Mutating a minibinder against a CopG family ribbon-helix-helix protein

The site on this Nitrososphaera ribbon-helix-helix protein, of the CopG family, mixes oily and charged side chains on a mostly helical surface. A binder has to cover leucine, methionine and phenylalanine without stranding nearby charges away from water. The target sequence may represent one domain of the protein.

Target: MSENDNVSITFRVDSRRVDQLRIIAAEQGMSLNLLVSHILSSYLEWESIAPKAGLAIVQKEVIKAFVNQMGDDELKKTAIKAADSFLETLLLMTGKKDVDSVLFVLRSKFKRSGFTIRSFEETDGRKILVQHDMGNKVSIFFKMYVERLINNAGSPVKIDTTDKSLIIEIPN

Starting binder, 82 residues: SVLEEFLRELSPEERREFDRLFERVREAERRVRENPGDEEAWEELMEAAIEFVGFLRRVFDEPNREGREEVREEIIRLLYNQ

Co-folded model of the target and the binder:
């Protein structure tokens, strides 16, 4: 339940910072007030979690460069190890794995990474399209990562990749 | 139980942190169960779970990985009525 308990507060802020925020707000089609509210919420959530969880902000080009240097065996081992490491969190979140919970968490993670996600219901299953722009090896990495998580949830999965996307198919 | 032994070995500060983290996960999971479409509840559950796993990893160093897994399994049984 949301409560409509907004307050007004006033700060003295460097005008150059405010000018930058006004430009960003206009580019995103939102008021300055809304943008600042989102910034405050993000800071409070980030400060409480990210350092303890080992999360960091990294340029996508840096990730792409590291991934592109990996051989096929190293890429597979890294993807599986990353998936197995996340399984501890996933199991605590859901108690036991089911495909819907895994997909919801994966969707949230991909959205936070700036990837485009579309879901389609079909007669005999689900199809999920994930679009990124990080190259073929990143697609292969995520294919193995997602396969590992969904298989641990007790479901088969078929994943086709391009250099810009994954097509995830899960039967009923 | 393995969980009872684990809890007895925690310092008072560690036990308070365990209790806080356990309750944070329990409450977030309850919100998700009551409204599975609640995106804020799912994000809180993920945040709480991440923090709790981080706590367990701090208390159990790498040679004690098997102990960590056993404690996690008992925590899951308590949270999910197993």
């Amino acid at each position: 339940m949301s409560e409509n308990d907004n307050v007004s507060i006033t700060f003295r802020v460097d005008s150059r910072r405010v000018d930058q925020l006004r430009i960003i707000a206009a580019e995103q089609g939102m008021s300055l007030n809304l943008l600042v509210s989102h910034i405050l919420s993000s800071y409070l959530e980030w400060e409480s979690i990210a350092p303890k969880a080992g999360l960091a902000i990294v340029q996508k080009e840096v990730i792409k460069a590291f991934v592109n240097q990996m051989g096929d065996d190293e890429l597979k081992k890294t993807a599986i190890k990353a998936a197995d490491s996340f399984l501890e969190t996933l199991l605590l979140m859901t108690g036991k794995k089911d495909v819907d919970s895994v997909l919801f968490v994966l969707r949230s993670k991909f959205k936070r990474s700036g990837f485009t996600i579309r879901s389609f219901e079909e007669t005999d299953g689900r199809k999920i399209l994930v679009q990124h722009d990080m190259g073929n090896k990143v697609s292969i990495f995520f294919k193995m990562y997602v396969e590992r998580l969904i298989n641990n949830a007790g479901s088969p999965v078929k994943i086709d990749t391009t250099d810009k996307s994954l097509i995830i198919e899960i039967p009923n | 139980s393995v969980l009872e032994e684990f809890l007895r070995e925690l310092s008072p500060e560690e036990r308070r942190e365990f209790d806080r983290l356990f309750e944070r996960v329990r409450e977030a999971e309850r919100r998700v169960r009551e409204n599975p479409g609640d995106e804020e509840a799912w994000e809180e559950l993920m945040e709480a779970a991440i923090e709790f796993v981080g706590f367990l990893r701090r208390v159990f160093d790498e040679p004690n990985r098997e102990g960590r897994e056993e404690v996690r399994e008992e925590i899951i049984r308590l949270l999910y009525n197993q």

All structures here are computed, and each reported change in binding is a model's judgment of the predicted interface, with nothing measured.

At the start, the binder's third and fourth helices lie against the target's Leu92 and Met93, and arginines on both pair with the target's Glu88. Each round mutates the working design, the best so far, and is compared with it.

Round 1. The mutations are p.Glu40Trp, p.Met46Phe and p.Ile50Ser, all in helix 3. Glu40 has no stable contact, Met46 lies against target Met93 and Arg112, and Ile50 grazes target Ala53 and Thr89. Predicted binding is stronger, and all three carry forward. The pose shifts, with Trp40 reaching target His38 and Phe46 nestling among target Phe86, Thr89, Met93, Val105 and Lys109, while Ser50 only skims Thr89. The rings plausibly bury more nonpolar surface, though their contributions cannot be separated.

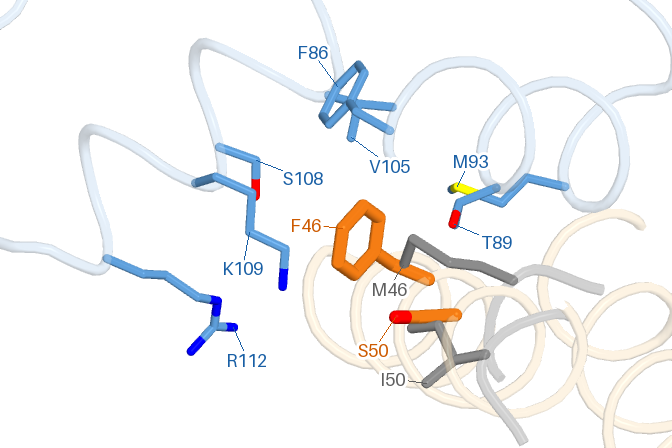
Mutations p.Met46Phe and p.Ile50Ser, old side chains gray and new ones orange, with target residues including Phe86, Thr89 and Met93 in blue. These views use one predicted model apiece and draw its polar contacts as dashes; the description keeps to bonds found in a majority of the models.

Round 2. Helix 3 receives p.Glu43Lys, p.Phe46Trp and p.Glu47Tyr. Glu43 forms salt bridges with target Lys109 and Arg112, Phe46 occupies its pocket, and Glu47 brushes Lys109. The variant ranks far worse and is dropped. The model cannot place it with confidence. Lysine may be repelled by the basic pair, and tryptophan may be too large for the pocket.

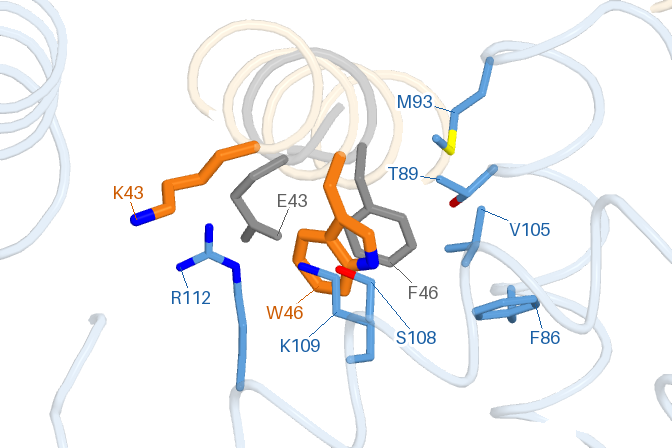
Mutations p.Phe46Trp and p.Glu43Lys, overlaid on the earlier pose near target Met93, Lys109 and Arg112.

Round 3. This round combines p.Leu45Phe in helix 3 with p.Arg68Ser and p.Ile76Phe in helix 4. Leu45 touches target Met93, Arg68 pairs with target Glu88, and Ile76 rests on target Leu91 and Leu92. The ranking is essentially unchanged, so the working design stays. Phe45 keeps Met93, Phe76 meets target Leu92, Thr94 and Gly95, and both Ser68 and binder Arg72 lack the earlier bridges to Glu88. These changes are either tolerated or offset one another.

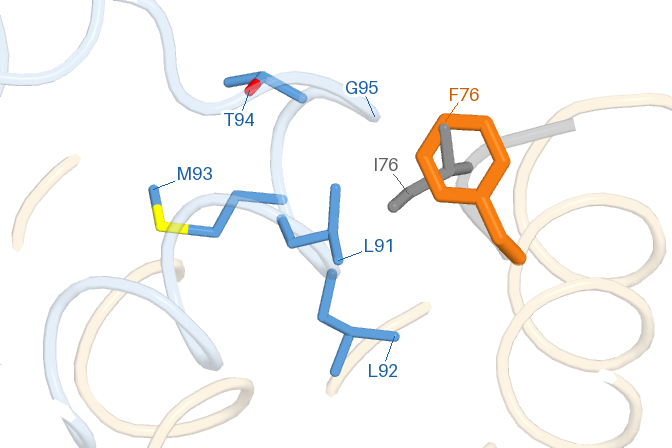
Mutation p.Ile76Phe beside the target stretch from Leu91 to Gly95.

Round 4. The mutations are p.Glu29Arg in helix 2, p.Glu43Asp and p.Ile76Val. Glu29 makes no lasting contact, Glu43 bridges target Lys109 and Arg112, and Ile76 touches target Leu91 and Leu92. By the model, this variant is more likely to bind, and it becomes the working design. Asp43 retains the Arg112 bridge, Val76 adds target Gly95, and Arg29 remains unengaged. Shorter side chains might allow a closer fit, but the contacts give no clear explanation.

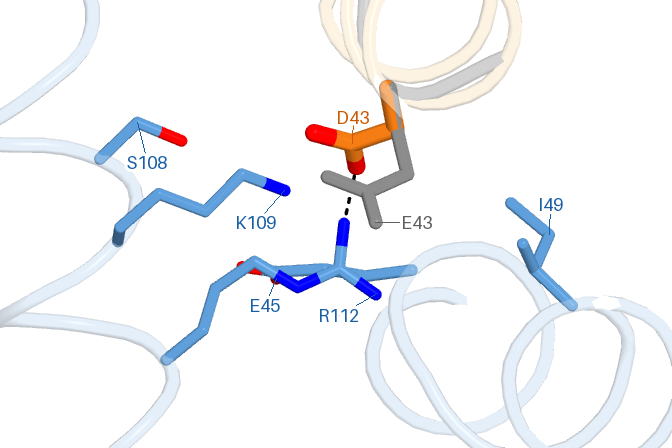
Mutation p.Glu43Asp near target Lys109 and Arg112, with the old binder overlaid on the new pose.

Round 5. With p.Phe52Met and p.Arg68His, the binder changes a helix 3 ring lying on target Leu92 and an arginine paired with target Glu88. Predicted binding weakens, and neither is kept. Met52 still meets Leu92, while His68 hardly reaches Glu88, which pairs with binder Arg72 instead. The lost Arg68 bridge is an uncertain explanation, since round 3 loses it at no net cost.

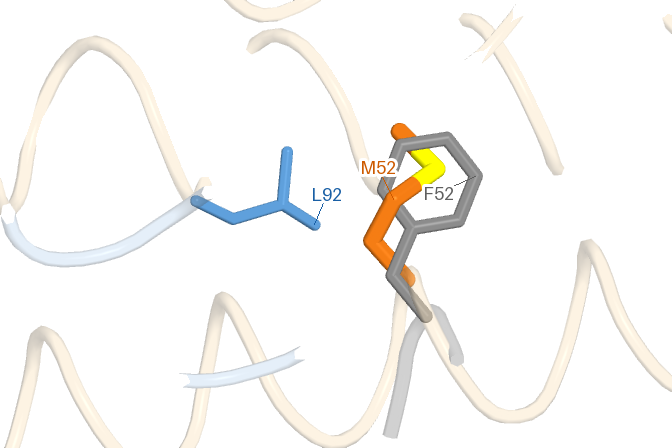
Mutation p.Phe52Met next to target Leu92.

Round 6. The single mutation p.Arg33Lys alters a helix 2 residue with no regular target partner. The variant ranks about the same and is not adopted. Lys33 also stays clear of the target, and conserving charge away from the interface probably changes little.

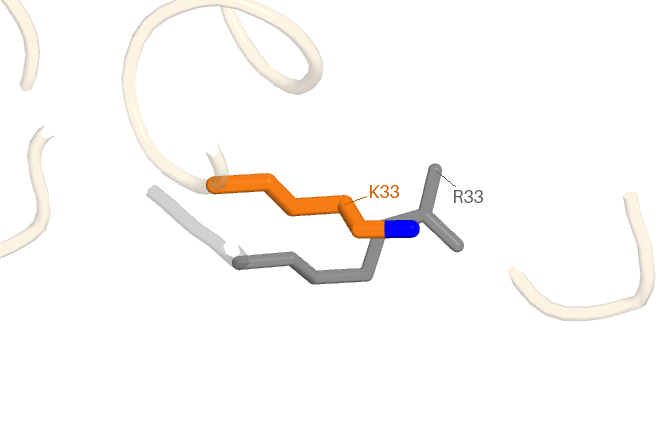
Mutation p.Arg33Lys, with no target residue near enough to draw.

Round 7. Here p.Trp40Glu and p.Asp43Glu accompany p.Leu79Ile in helix 4. Trp40 now leans on target Leu44, Asp43 pairs with target Arg112, and Leu79 skims target Leu92. Predicted binding is much weaker, and the set is discarded. No reliable pose emerges. Replacing a broad ring with a carboxylate could remove useful packing, although any of the three may contribute.

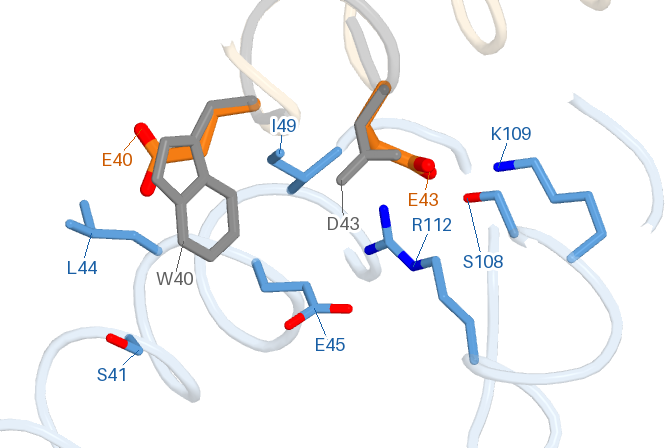
Mutations p.Asp43Glu and p.Trp40Glu, overlaid on the earlier pose near target Leu44, Glu45 and Arg112.

Round 8. Two charged helix 3 residues change through p.Glu47Arg and p.Arg57Ile. Glu47 touches target Ala53 and bridges target Lys109, while Arg57 bridges target Glu88. This variant ranks worse and is set aside. Neither replacement holds a contact. Arg47 may be unwelcome near Lys109, and isoleucine offers the polar surface around Glu88 no bonding partner.

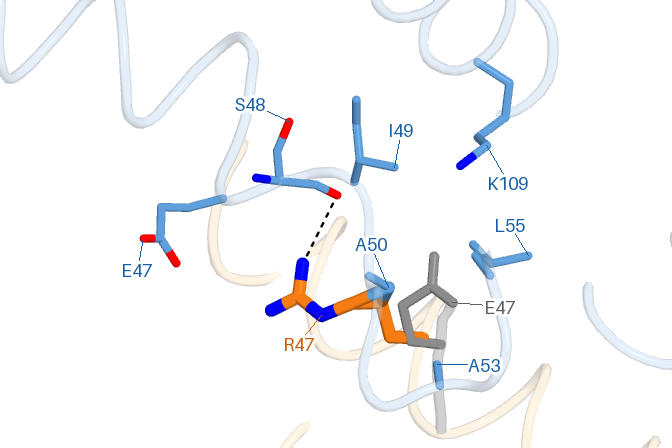
Mutation p.Glu47Arg near target Ala53 and Lys109.

Round 9. The mutations are p.Val53Ser in helix 3 and p.Arg68Asn. Val53 sits against target Glu88, Thr89 and Leu92, and Arg68 pairs with Glu88. The model finds binding less likely, so the working design stands. Ser53 hydrogen bonds to Glu88 but gives up the valine's packing, and Asn68 is disengaged. A hydrogen bond may be poor compensation for uncovering nonpolar surface.

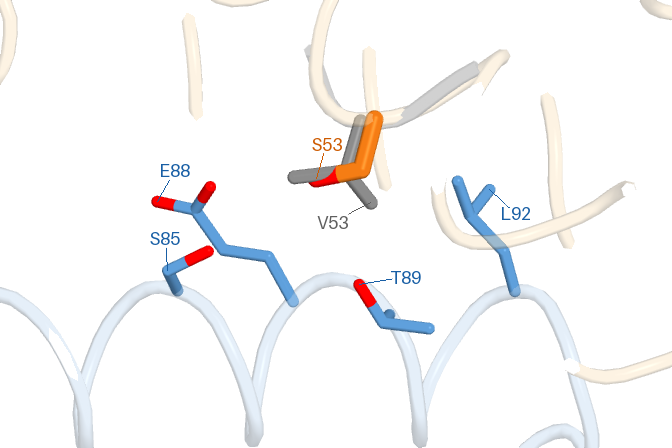
Mutation p.Val53Ser by target Glu88, Thr89 and Leu92, with the old binder overlaid on the new pose.

Round 10. On its own, p.Leu45Glu replaces a leucine resting on target Met93. The variant ranks far worse and is rejected. Its placement on the target is uncertain. Burying a carboxylate against methionine is probably costly, and it may also disturb the binder's own packing.

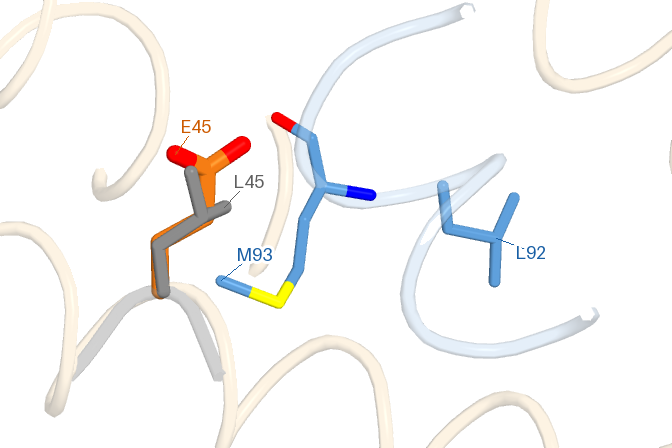
Mutation p.Leu45Glu, overlaid on the earlier pose beside target Leu92 and Met93.

Round 11. Mutations p.Trp40Glu and p.Asp43Glu return without the change at 79, replacing the residues that touch target Leu44 and Arg112, respectively. Predicted binding again falls sharply, and both are dropped. Glu43 preserves the Arg112 bridge, whereas Glu40 finds no partner. This points toward loss of the tryptophan without isolating it, and shows that round 7's decline does not require p.Leu79Ile.

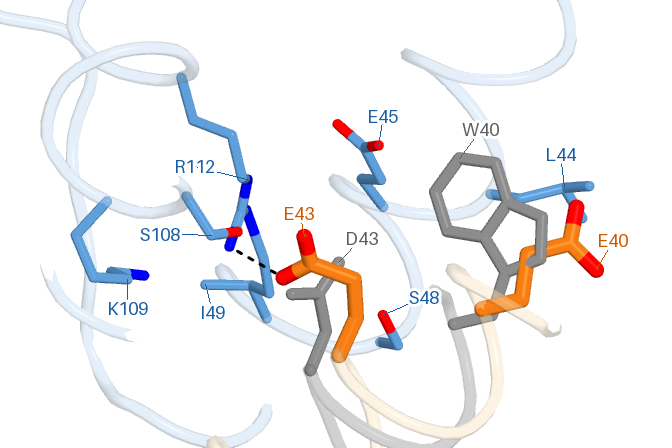
Mutations p.Asp43Glu and p.Trp40Glu near target Leu44, Lys109 and Arg112.

Round 12. Three conservative mutations come together: p.Asp43Glu, p.Leu45Met and p.Arg68Lys. The old residues contact target Arg112, Met93 and Glu88, respectively. The result ranks worse and is not kept. Glu43 bridges both target Lys109 and Arg112, Met45 stays on Met93, and Lys68 scarcely reaches Glu88. Binder Val76 also loses target Leu92, so looser packing might outweigh the added bridge.

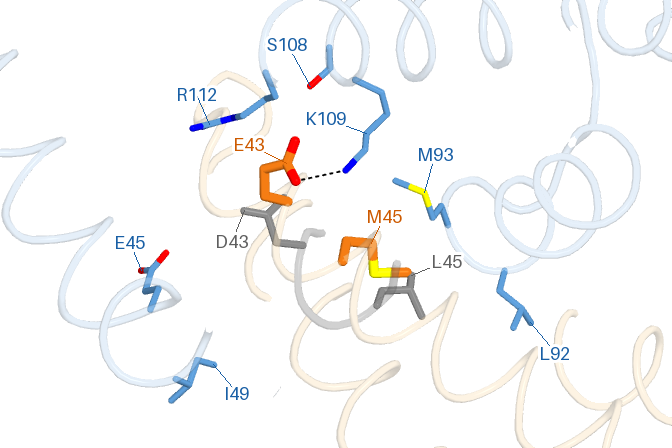
Mutations p.Asp43Glu and p.Leu45Met near target Met93, Lys109 and Arg112.

Round 13. The set is p.Leu45Lys, p.Phe46Met and p.Leu79Ile. Leu45 and Phe46 both cover target Met93, Phe46 also fills its pocket, and Leu79 grazes target Leu92. By the model, binding is far less likely, and the variant is discarded. There is no trustworthy pose to inspect. A charge at 45 echoes round 10, and removing the neighboring ring may add to the penalty.

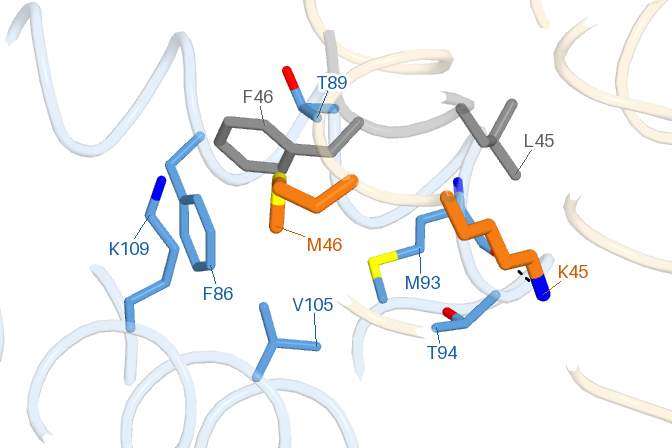
Mutations p.Phe46Met and p.Leu45Lys, overlaid on the earlier pose near target Phe86, Met93 and Val105.

Round 14. Now p.Phe52Met is paired with p.Tyr80Asp in helix 4. Phe52 touches target Leu92, while Tyr80 hydrogen bonds to the target backbone at Leu92, Met93 and Thr94 and lies over Thr94 and Gly95. Predicted binding strengthens, and both carry forward. Met52 keeps Leu92 and Asp80 makes no stable contact, but binder Arg29 now bonds to the Leu92 backbone and binder Trp42 reaches Thr94. Removing the tyrosine may let these neighbors settle in. Since Met52 also appears in the lower-ranked round 5, it cannot be assumed to help.

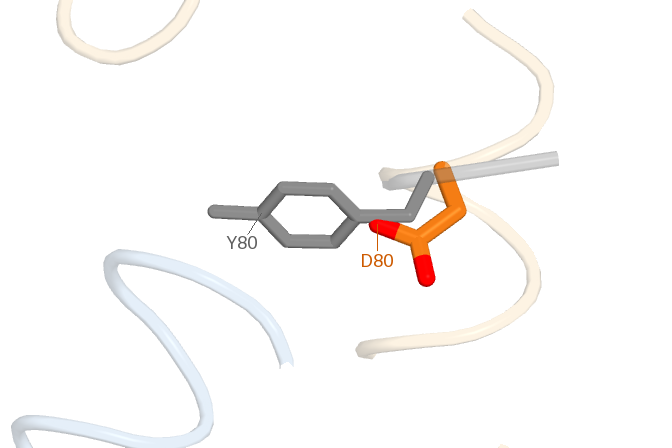
Mutation p.Tyr80Asp, with the old binder overlaid on the new pose and no target residue near enough to draw.

Round 15. The mutations are p.Phe46Val and p.Arg57Met. Phe46 sits in its pocket, and Arg57 touches target Ser85 and bridges target Glu88. The pair ranks far worse and is dropped. Val46 reaches only target Met93, Met57 brushes Ser85, and binder Trp40 loses a hydrogen bond to target Gln28. An underfilled pocket is a likely cause, though the loss of polarity at 57 may contribute.

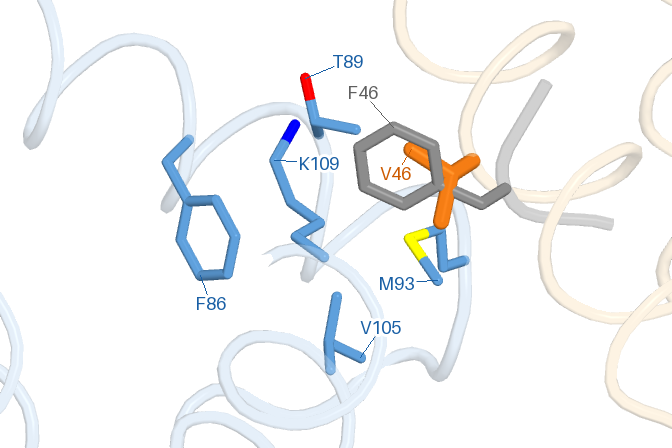
Mutation p.Phe46Val among target Phe86, Thr89, Met93, Val105 and Lys109.

Round 16. A lone p.Arg57Glu reverses the charge of the residue contacting target Ser85 and Glu88. The model ranks it better, making it the working design. Glu57 hydrogen bonds to Ser85, and binder Arg72 takes over the Glu88 bridge as binder Arg68 lets go. Position 57 may benefit more from a polar partner for Ser85 than from positive charge, which also fits the lower-ranked variants carrying isoleucine or methionine there.

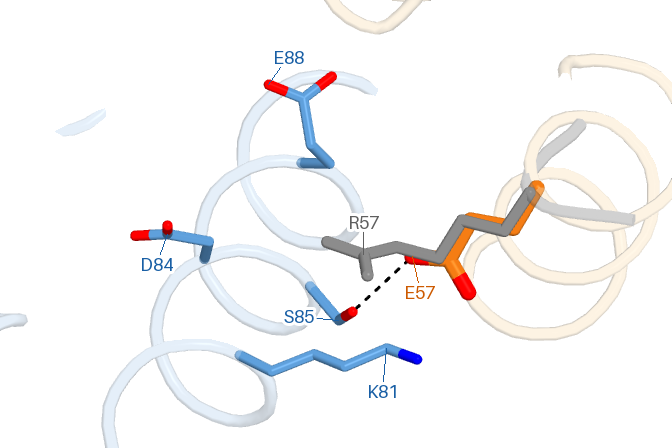
Mutation p.Arg57Glu near target Lys81, Asp84, Ser85 and Glu88.

Round 17. Helix 3 receives p.Trp40Glu, p.Phe46Met and p.Ala49Asn. Trp40 now bonds to target Gln28 and lies against target Met30, Leu35 and His38. Phe46 holds its pocket, and Ala49 touches target Thr89 and Leu92. Predicted binding is far weaker, and none is retained. The model settles on no dependable pose. Two rings are lost and a polar amide enters a tight nonpolar contact, any of which could be responsible.

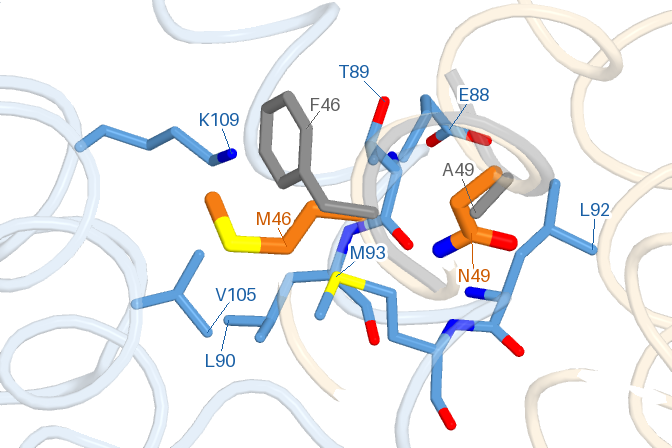
Mutations p.Phe46Met and p.Ala49Asn, overlaid on the earlier pose near target Thr89, Leu92 and Met93.

The best design overall comes from round 16 and accumulates the mutations of rounds 1, 4, 14 and 16. It ranks far better than the start, with a confidently predicted interface.

Final binder: SVLEEFLRELSPEERREFDRLFERVREARRRVRENPGDEWAWDELFEAASEMVGFLERVFDEPNREGREEVREEIVRLLDNQ

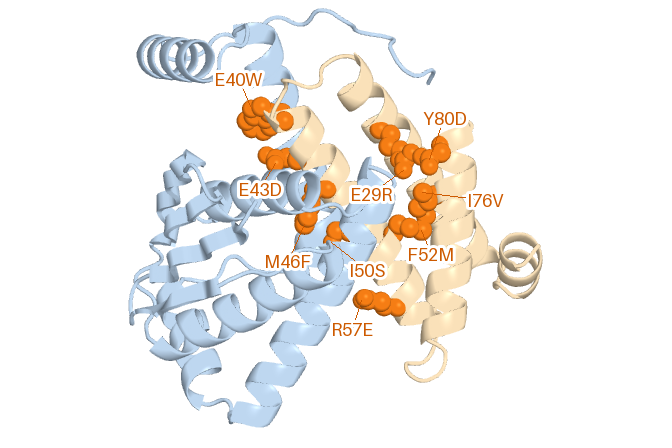
The final complex, target pale blue and binder pale orange, with side chains that differ from the start shown as orange spheres.

The predictions favor a nonpolar center carried by helix 3. Binder Phe46 fills the pocket formed by target Phe86, Thr89, Met93, Val105 and Lys109, and Trp40 covers the patch around target His38. Every variant replacing either ring ranks far worse, although always alongside other mutations. Binder Trp42 and Leu45 cover target Met93, while Ala49, Met52, Ile75 and Val76 gather around target Leu92, with Val53 close by on target Thr89.

At the rim, the model favors acidic residues facing target Lys109 and Arg112, with aspartate at binder position 43, and glutamate at 57 beside target Ser85. Binder Arg72 supplies a partner for target Glu88. Neither the Arg68 salt bridge nor the Tyr80 backbone bonds appear essential.

The clearest thing to avoid is charge at binder position 45, where glutamate alone sharply weakens predicted binding. Combined mutations also caution against basic residues at 43 and 47, polar ones at 49 and 53, and a side chain at 46 that is either smaller or larger than phenylalanine.